# Changing an antibody's interface with a helix-turn-helix protein

The target is a helix-turn-helix domain-containing protein from Bacillota, or possibly one domain of it: MFNIAWKGADTLLKSNEAYKLVFREYPDVVNVEQMCEMLGGISTKTGYRLLKQNKIKHFKIGRSYKIPKLHIFEYLDVVQESNA

The starting binder is an antibody Fv: VH: EVQLVQSGAEVKKPGSSVKVSCKASGGKFINYRYSWVRQAPGQGLEWMGAIILKFGHANYAQKFQGRVTITADESTSTAYMELSSLRSEDTAVYYCARGKIYKGYFNYWGQGTLVTVSS VL: NFMLTQPHSVSESPGKTVTISCTRSSGSIRRFGAQWYQQRPGSAPTTVIYENSKRASGVPDRFSGSIDSSSNSASLTISGLKTEDEADYYCQSSDLRTSLFVFGGGTKLTVL

Predicted structure:
Amino acid sequence: MFNIAWKGADTLLKSNEAYKLVFREYPDVVNVEQMCEMLGGISTKTGYRLLKQNKIKHFKIGRSYKIPKLHIFEYLDVVQESNA
Amino acid sequence: EVQLVQSGAEVKKPGSSVKVSCKASGGKFINYRYSWVRQAPGQGLEWMGAIILKFGHANYAQKFQGRVTITADESTSTAYMELSSLRSEDTAVYYCARGKIYKGYFNYWGQGTLVTVSS
Amino acid sequence: NFMLTQPHSVSESPGKTVTISCTRSSGSIRRFGAQWYQQRPGSAPTTVIYENSKRASGVPDRFSGSIDSSSNSASLTISGLKTEDEADYYCQSSDLRTSLFVFGGGTKLTVL
């Protein structure tokens, strides 16, 4: 009865819209533990594997992974990929 | 259009296993969380676990840890739930349900699969 | 870990309004989100309300969802009750940080 296609279910957001609507409680650049929470509660072992395989764009400061939220949004297909 | 189509009803003996399938259409299969939810006769809905194939990650409710295995096959767009060491209290309708990975709700539900465990 | 508590049953006459409550035992239900599903006898559940107050596509606007943060509860309100609304209603909430999804015990709505 109410099981019809949801409006906008696969619609991508612009990056500035995603920042306002998704994962607002997390900082703009997150660590591995925070990224794992955002990815649905995956283990840090899985999180490090994704980063080592370059599945999610990131940078390092020393040995610490730093992951901008935008790249998590891109990986989850929340946003259009940025050219900037 | 999104559809979740499940395999047919099964009758099983105690101690055996059952594997229920859920074939998905619509959207990129790996971009979603596929959950399994069961309902014993006259009882409520009970979340069992889910898979996110994109991450190669499955998670299970504590009650089912060790007996349930949730898998998926991207090439056939099909999720699976296998429950082992079946008991009569595992008699239930088993539903698959789909939602976006980063959302805490289910958009779509399968039609359900009755699994009857009897001697 | 958390639990969702619903009344076992509610009843009301056609044309009237009913409210079904759902209380989350820990963690902010507003923040983690509340969903409502309708299940008619012999049928799969269908989504009615998601993300606290958003109606799923095709759901009449006489169905509404709300949050009371002081009691940490969600409510499903159905106005202008119709006999077709007679069903079981489940609330659901989650904790995505740990991939945990929890249903309430369900509420049987009888339309007399």
């Amino acid at each position: 009865m109410f099981n019809i296609a949801w409006k906008g279910a696969d619609t991508l957001l612009k990056s500035n819209e995603a920042y306002k609507l998704v994962f607002r409680e997390y900082p703009d650049v997150v660590n591995v533990e925070q990224m794992c929470e955002m990815l649905g509660g995956i283990s840090t072992k899985t999180g490090y594997r994704l980063l080592k395989q370059n599945k999610i764009k990131h940078f390092k400061i020393g040995r610490s992974y730093k992951i901008p939220k935008l790249h998590i949004f891109e990986y989850l297909d929340v946003v259009q990929e940025s050219n900037a | 259009e999104v559809q979740l189509v499940q395999s047919g009803a099964e009758v099983k003996k105690p101690g055996s296993s059952v594997k229920v399938s859920c074939k998905a259409s619509g959207g990129k299969f790996i971009n979603y969380r596929y959950s399994w939810v069961r309902q014993a006769p006259g009882q409520g809905l009970e979340w069992m676990g889910a898979i996110i194939l994109k991450f190669g990650h499955a998670n299970y409710a504590q009650k089912f840890q060790g007996r349930v295995t949730i898998t998926a096959d991207e090439s056939t767009s099909t999720a699976y739930m296998e429950l082992s060491s079946l008991r009569s209290e595992d008699t239930a309708v088993y539903y698959c349900a789909r939602g976006k990975i980063y959302k805490g709700y289910f958009n779509y539900w399968g039609q359900g699969t009755l699994v009857t465990v009897s001697s | 870990n958390f639990m969702l508590t619903q009344p076992h049953s509610v009843s009301e006459s056609p044309g009237k309004t009913v409210t079904i409550s759902c209380t989350r035992s820990s963690g902010s239900i507003r923040r983690f989100g509340a969903q409502w599903y309708q299940q008619r006898p012999g049928s799969a559940p269908t989504t009615v309300i998601y993300e606290n107050s958003k109606r799923a596509s095709g759901v009449p606007d006489r169905f509404s969802g709300s949050i009371d943060s002081s009691s940490n509860s969600a409510s499903l309100t159905i106005s202008g009750l119709k006999t077709e609304d007679e069903a079981d209603y489940y609330c659901q909430s989650s904790d995505l940080r740990t991939s945990l999804f929890v249903f309430g015990g369900g509420t049987k709505l009888t339309v007399l």

Numbering is sequential along each chain shown, not by an antibody scheme.

The site spans helices and loops. Heavy-chain loops CDR-H2 and CDR-H3 cover a hydrophobic patch including target Leu39, Ile42, Tyr75 and Leu76, while CDR-H1 meets target Asp10 and Asp77. Light-chain CDR-L3 lies along target Gly40 and Gly41, and both chains contact target Trp6.

All structures and outcomes here come from computation, not laboratory measurement. Each mutant is made from and compared with the reference, the best design so far.

## Tyrosine in place of heavy-chain Lys54

Does this change make the antibody a better predicted binder?

Result: No, a worse one. The lysine rests against target Tyr75 and hydrogen-bonds to its backbone. The mutant cannot be placed reliably, so it is only an inference that a rigid ring fails to substitute for the flexible, charged side chain.

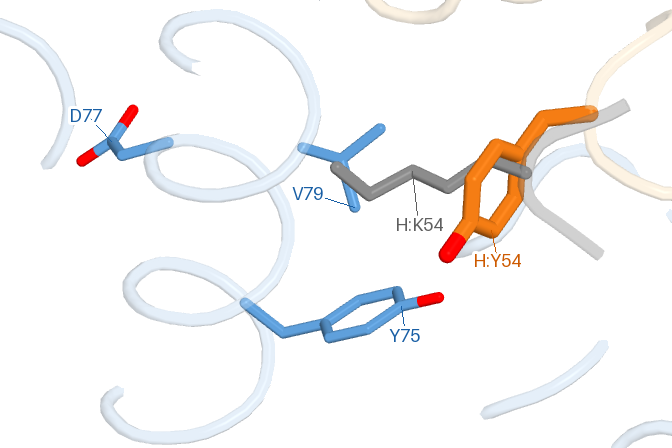
Tyrosine (new, orange) in place of heavy-chain Lys54 (old, gray), with target Tyr75, Asp77 and Val79 (blue). These views use one predicted model apiece and draw its polar contacts as dashes; the description keeps to bonds found in a majority of the models.

## Alanine in place of heavy-chain Gly27, phenylalanine in place of light-chain Tyr50

Up, down or flat: where does this pair take predicted binding?

Result: Flat. The glycine only grazes target Asp10, and alanine makes no lasting contact. Phenylalanine lies against target Trp6 as tyrosine does, suggesting that the hydroxyl adds little.

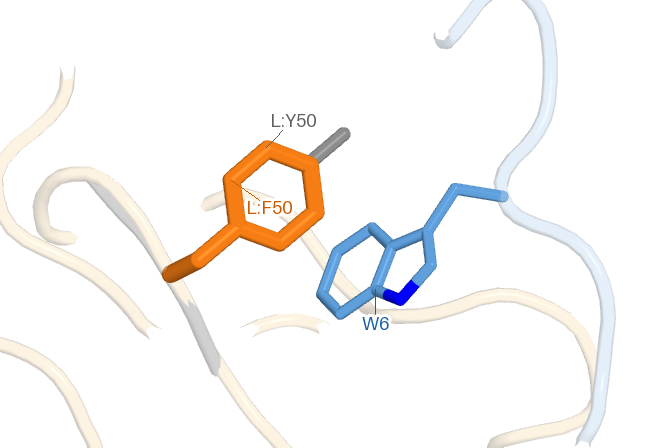
Phenylalanine in place of light-chain Tyr50, with target Trp6.

## Tyrosine in place of heavy-chain His57, glycine in place of light-chain Ser99

Do these changes give the target a stronger predicted partner than the reference?

Result: Yes, a far stronger one, and both are carried forward. Histidine touches only target Ile42, whereas the larger tyrosine also reaches Ser43 and Thr46. Glycine gives up serine's hydrogen bond to the target Gly40 backbone. Broader packing could explain the gain, but so could a more flexible CDR-L3, and neither change is tested alone.

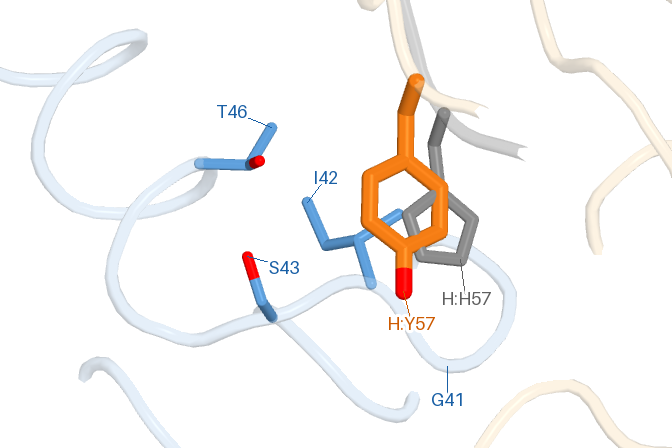
Tyrosine in place of heavy-chain His57, with target Ile42, Ser43 and Thr46.

## Tyrosine in place of heavy-chain Lys54, leucine in place of heavy-chain Tyr105

Would this pair hurt the antibody's modelled grip?

Result: Yes, it would greatly weaken predicted binding. In the reference, the lysine now adds a salt bridge with target Asp77 to its Tyr75 contacts, and heavy-chain Tyr105 leans on target Trp6. The mutant has no trustworthy pose. Removing the charge rules out that bridge, though the leucine's share of the loss is unknown.

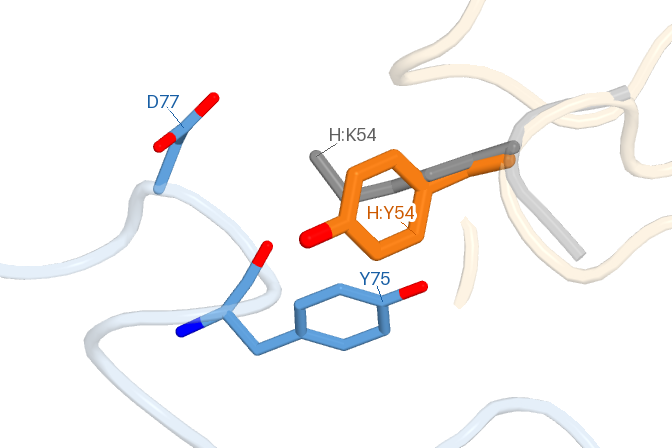
Tyrosine in place of heavy-chain Lys54, laid onto the reference pose, with target Tyr75 and Asp77.

## Asparagine in place of light-chain Leu96

Does asparagine here make a better binder in the prediction?

Result: Yes, it does, and this mutant becomes the reference. Leucine contributes only a backbone-to-backbone hydrogen bond with target Gly41. Asparagine keeps it, settles against target Glu37, and hydrogen-bonds to target Tyr26 and the Glu37 backbone. Its amide suits these polar partners, although the bonds need not be the cause of the gain.

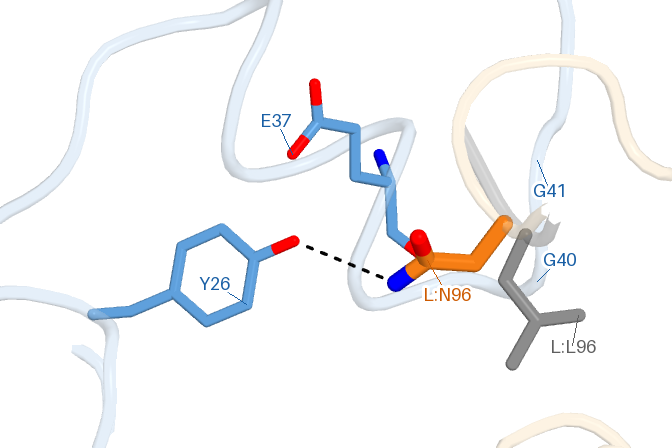
Asparagine in place of light-chain Leu96, with target Tyr26, Glu37 and Gly41.

## Valine in place of heavy-chain Ile101

Is computed binding up, down or flat with valine?

Result: Flat. Both branched, hydrophobic side chains sit against target Leu76, so isoleucine's extra carbon appears dispensable.

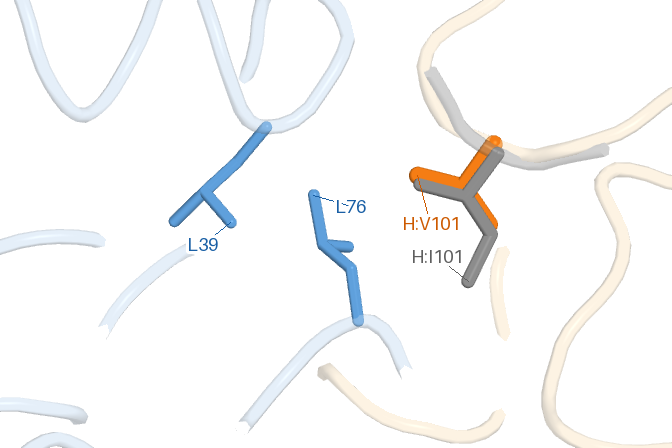
Valine in place of heavy-chain Ile101, with target Leu39 and Leu76.

## Alanine in place of heavy-chain Phe55

Is the alanine mutant expected to be a stronger partner than the reference?

Result: Yes, a stronger partner, and the change is kept. Phenylalanine presses against target Leu39, Ile42, Leu50, Tyr75 and Leu76. Alanine retains only the backbone hydrogen bond to target Arg49.

Elsewhere, heavy-chain Lys28 gains a salt bridge with target Asp77, heavy-chain Ile52 meets target Gly40, and the heavy-chain Lys54 backbone bonds to target Tyr75. Light-chain Asn96 loses its bond to target Glu37. Removing the bulky ring may let neighbouring residues seat better, outweighing the lost packing.

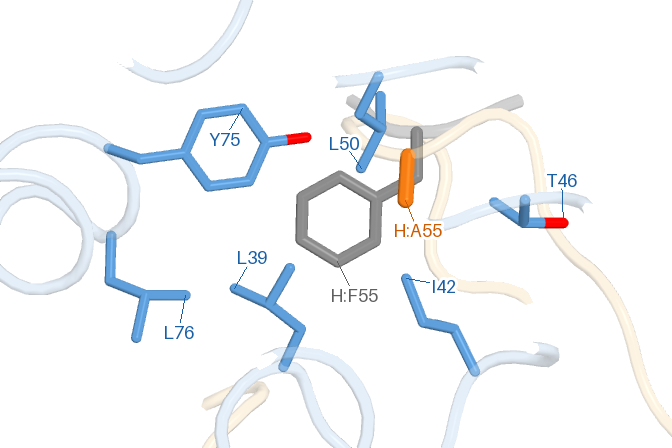
Alanine in place of heavy-chain Phe55, with target Leu39, Ile42, Leu50, Tyr75 and Leu76.

## Valine in place of heavy-chain Tyr102

Would valine here loosen the predicted hold on the target?

Result: Yes, it would. Tyrosine spans target Val22, Phe23, Leu76 and Val78, of which valine reaches only Phe23 and Leu76. Light-chain Asn96 regains its bond to the target Glu37 backbone, but that apparently cannot make up for covering less hydrophobic surface.

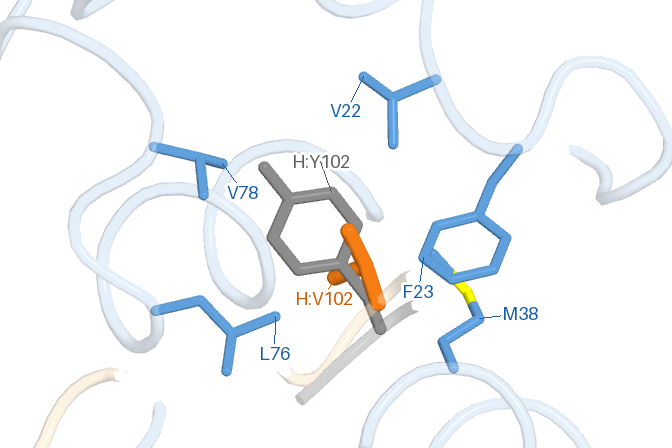
Valine in place of heavy-chain Tyr102, with target Val22, Phe23, Leu76 and Val78.

## Histidine in place of heavy-chain Tyr32, tyrosine in place of light-chain Ala56

Do these changes make a better predicted binder?

Result: No, it is about the same. The original tyrosine hydrogen-bonds to target Asp10 and the alanine touches target Trp6, while neither replacement holds a steady contact. The pose shifts, and heavy-chain Asn107, heavy-chain Tyr108 and light-chain Thr47 also leave target Trp6. The contacts do not explain why this costs so little.

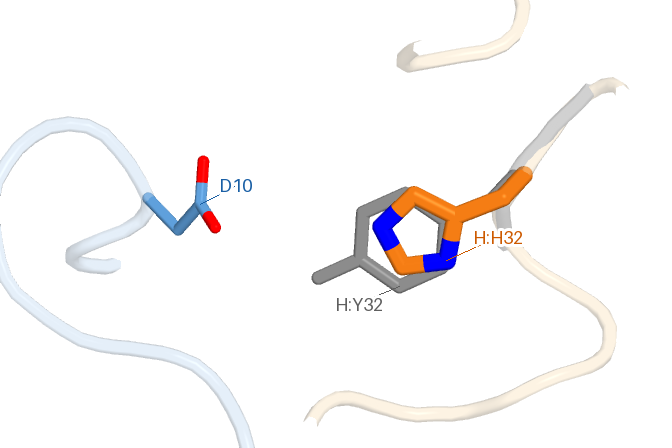
Histidine in place of heavy-chain Tyr32, with target Asp10.

## Valine in place of light-chain Thr98

Up, down or flat: how does modelled binding respond?

Result: Flat. Threonine and the similarly shaped valine both merely brush target Gly41. Light-chain Asn96 loses its hydrogen bond to target Tyr26 without evident penalty.

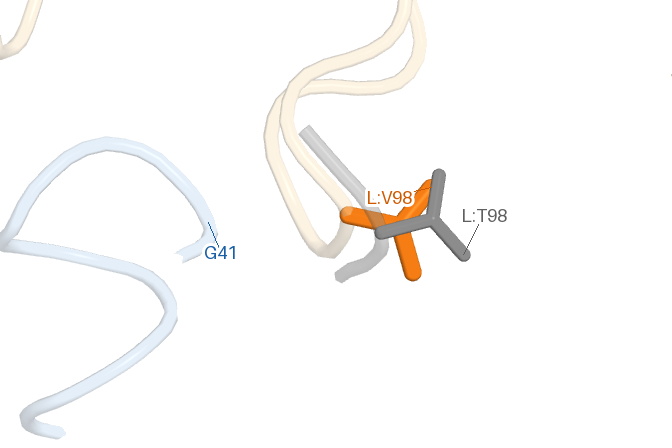
Valine in place of light-chain Thr98, with target Gly41.

## Histidine in place of light-chain Thr98

Does histidine give the target a stronger predicted partner?

Result: No, an equivalent one. The ring skims target Gly41 just as threonine does, and the bond between light-chain Asn96 and target Tyr26 again disappears. This position seems peripheral.

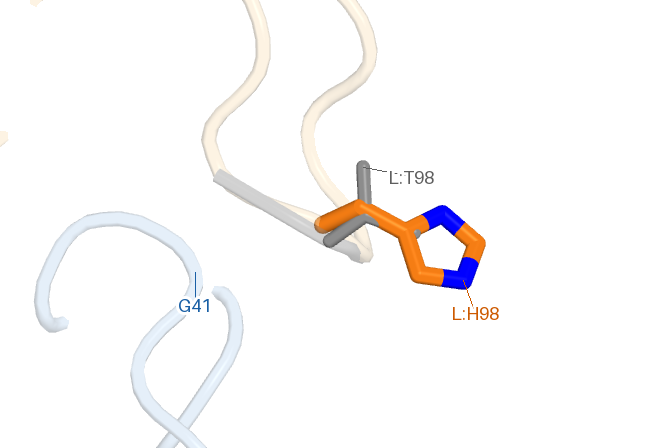
Histidine in place of light-chain Thr98, with target Gly41.

## Isoleucine in place of heavy-chain Asn107

Would isoleucine hurt the antibody's computed grip?

Result: No, binding is expected to hold steady. Either residue rests on target Trp6, though in the mutant heavy-chain Tyr108 no longer does. Any benefit from the greasier side chain may be cancelled by that loss.

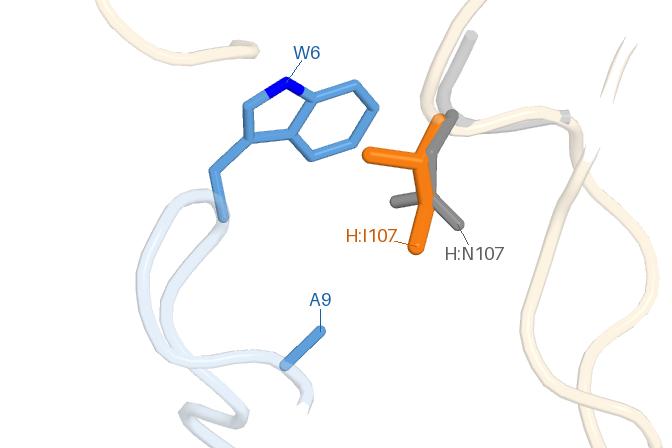
Isoleucine in place of heavy-chain Asn107, with target Trp6 and Ala9.

## Arginine in place of both heavy-chain Gly27 and heavy-chain Ala55

Do the arginines make a better modelled binder?

Result: No, a far worse one. In the reference, the glycine hardly reaches target Asp10 and the alanine's backbone bonds to target Arg49. No dependable pose emerges for the mutant. A long, positive side chain at heavy-chain position 55 might crowd the hydrophobic patch and repel target Arg49, but neither arginine is tested alone.

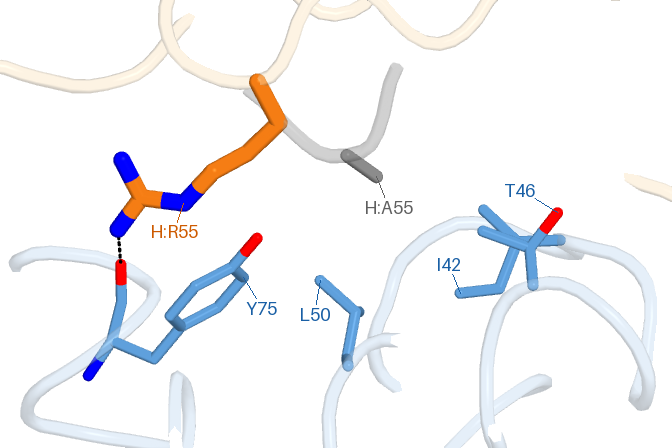
Arginine in place of heavy-chain Ala55, with target Ile42, Thr46, Leu50 and Tyr75.

## Tyrosine in place of heavy-chain Gly27

Does predicted binding go up, go down or stay flat?

Result: It stays flat. Glycine has only a glancing contact with target Asp10, and tyrosine finds no stable partner. There seems to be room for a ring, but nothing for it to hold.

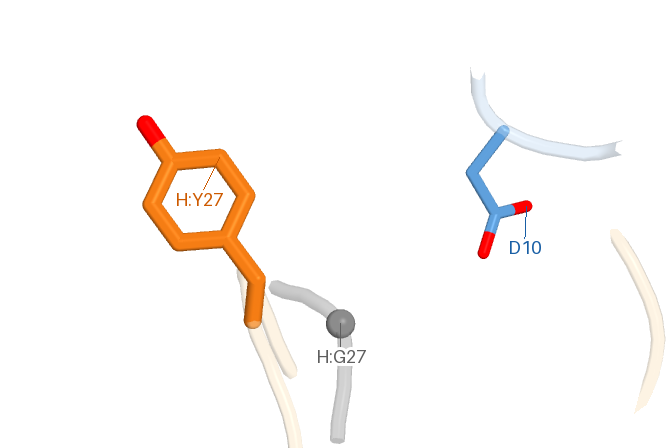
Tyrosine in place of heavy-chain Gly27, with target Asp10.

## Lysine in place of heavy-chain Arg33

Is the lysine mutant a stronger computed partner than the reference?

Result: No, a comparable one. Arginine lies against target Gly40 and hydrogen-bonds to its backbone. Lysine loses the packing but keeps the bond, so either positive donor appears adequate.

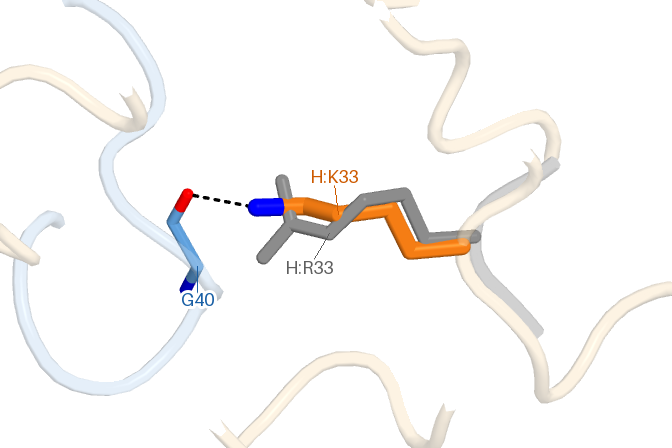
Lysine in place of heavy-chain Arg33, with target Gly40.

## Serine in place of heavy-chain Asn31

Would serine weaken the modelled hold on the target?

Result: No, predicted binding stays level. Asparagine both hydrogen-bonds to target Asp77 and nestles against it. The smaller serine keeps just the bond, which seems to be enough.

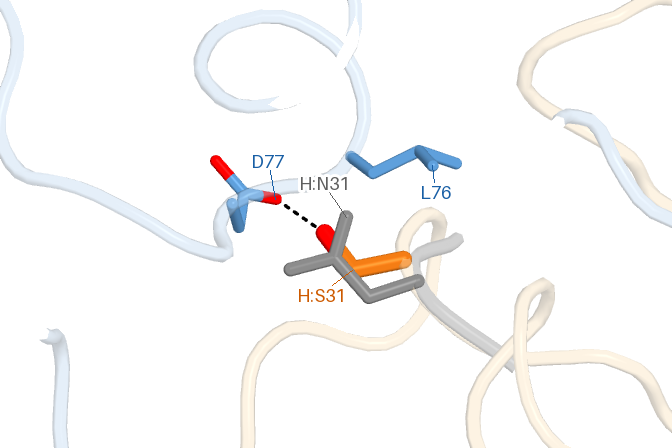
Serine in place of heavy-chain Asn31, with target Leu76 and Asp77.

## Arginine in place of heavy-chain Lys28

Does arginine here make a better predicted binder?

Result: No, it is essentially no different. Both residues form a salt bridge with target Asp77, suggesting that the shape of the charged group matters little.

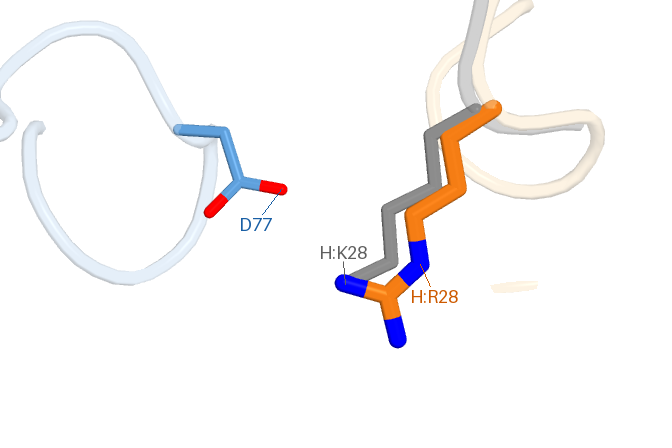
Arginine in place of heavy-chain Lys28, with target Asp77.

## Phenylalanine in place of light-chain Asn96

Up, down or flat: what does phenylalanine do to computed binding?

Result: Flat. Asparagine's hydrogen bonds with target Tyr26 and Gly41 give way to packing against target Glu37. Those bonds therefore look replaceable, and the contacts do not fully explain why leucine fares worse than asparagine when phenylalanine does not.

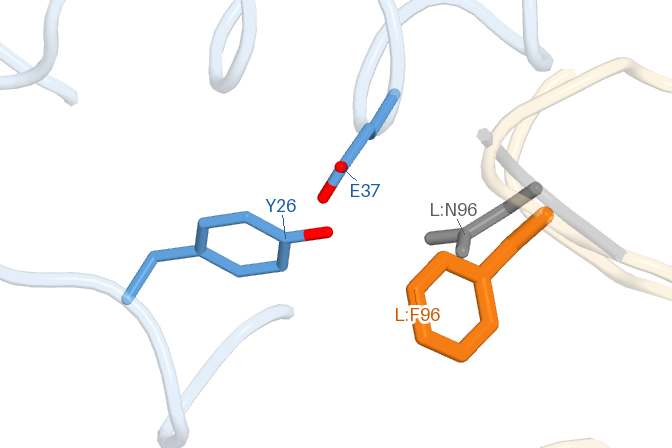
Phenylalanine in place of light-chain Asn96, with target Tyr26 and Glu37.

## The best design

The last reference carries heavy-chain Ala55 and Tyr57 with light-chain Asn96 and Gly99, and is predicted to bind far better than the starting antibody.

Its sequence is: VH: EVQLVQSGAEVKKPGSSVKVSCKASGGKFINYRYSWVRQAPGQGLEWMGAIILKAGYANYAQKFQGRVTITADESTSTAYMELSSLRSEDTAVYYCARGKIYKGYFNYWGQGTLVTVSS VL: NFMLTQPHSVSESPGKTVTISCTRSSGSIRRFGAQWYQQRPGSAPTTVIYENSKRASGVPDRFSGSIDSSSNSASLTISGLKTEDEADYYCQSSDNRTGLFVFGGGTKLTVL

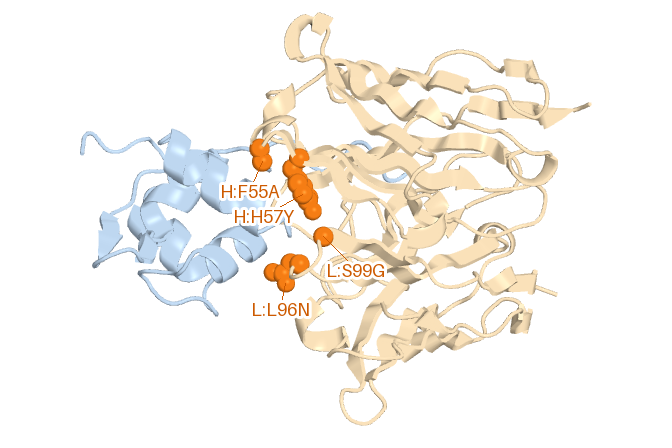
The final complex, with the target pale blue, the binder pale orange and side chains that differ from the start as orange spheres.

## What does this target want from a binder?

The predictions favor bulk in particular places. Heavy-chain position 102 does better with tyrosine than valine, covering target Val22, Phe23, Leu76 and Val78, beside a branched hydrophobic residue at heavy-chain 101. Heavy-chain Tyr57, over target Ile42, Ser43 and Thr46, is favored together with light-chain Gly99. At heavy-chain 55, however, small alanine beats phenylalanine despite touching less of the target.

Around this core, the favored design meets target Asp77 with positive side chains at heavy-chain 28 and 54 and a small hydrogen-bonding one at heavy-chain 31. Arginine or lysine at heavy-chain 33 serves the target Gly40 backbone. Light-chain 96 prefers asparagine to leucine, with phenylalanine also acceptable.

The predictions argue against replacing heavy-chain Lys54 with tyrosine, shrinking heavy-chain Tyr102 and, less certainly, putting arginine at heavy-chain 55. The changes tried at heavy-chain 27, at light-chain 98 and around target Trp6 bring no predicted gain.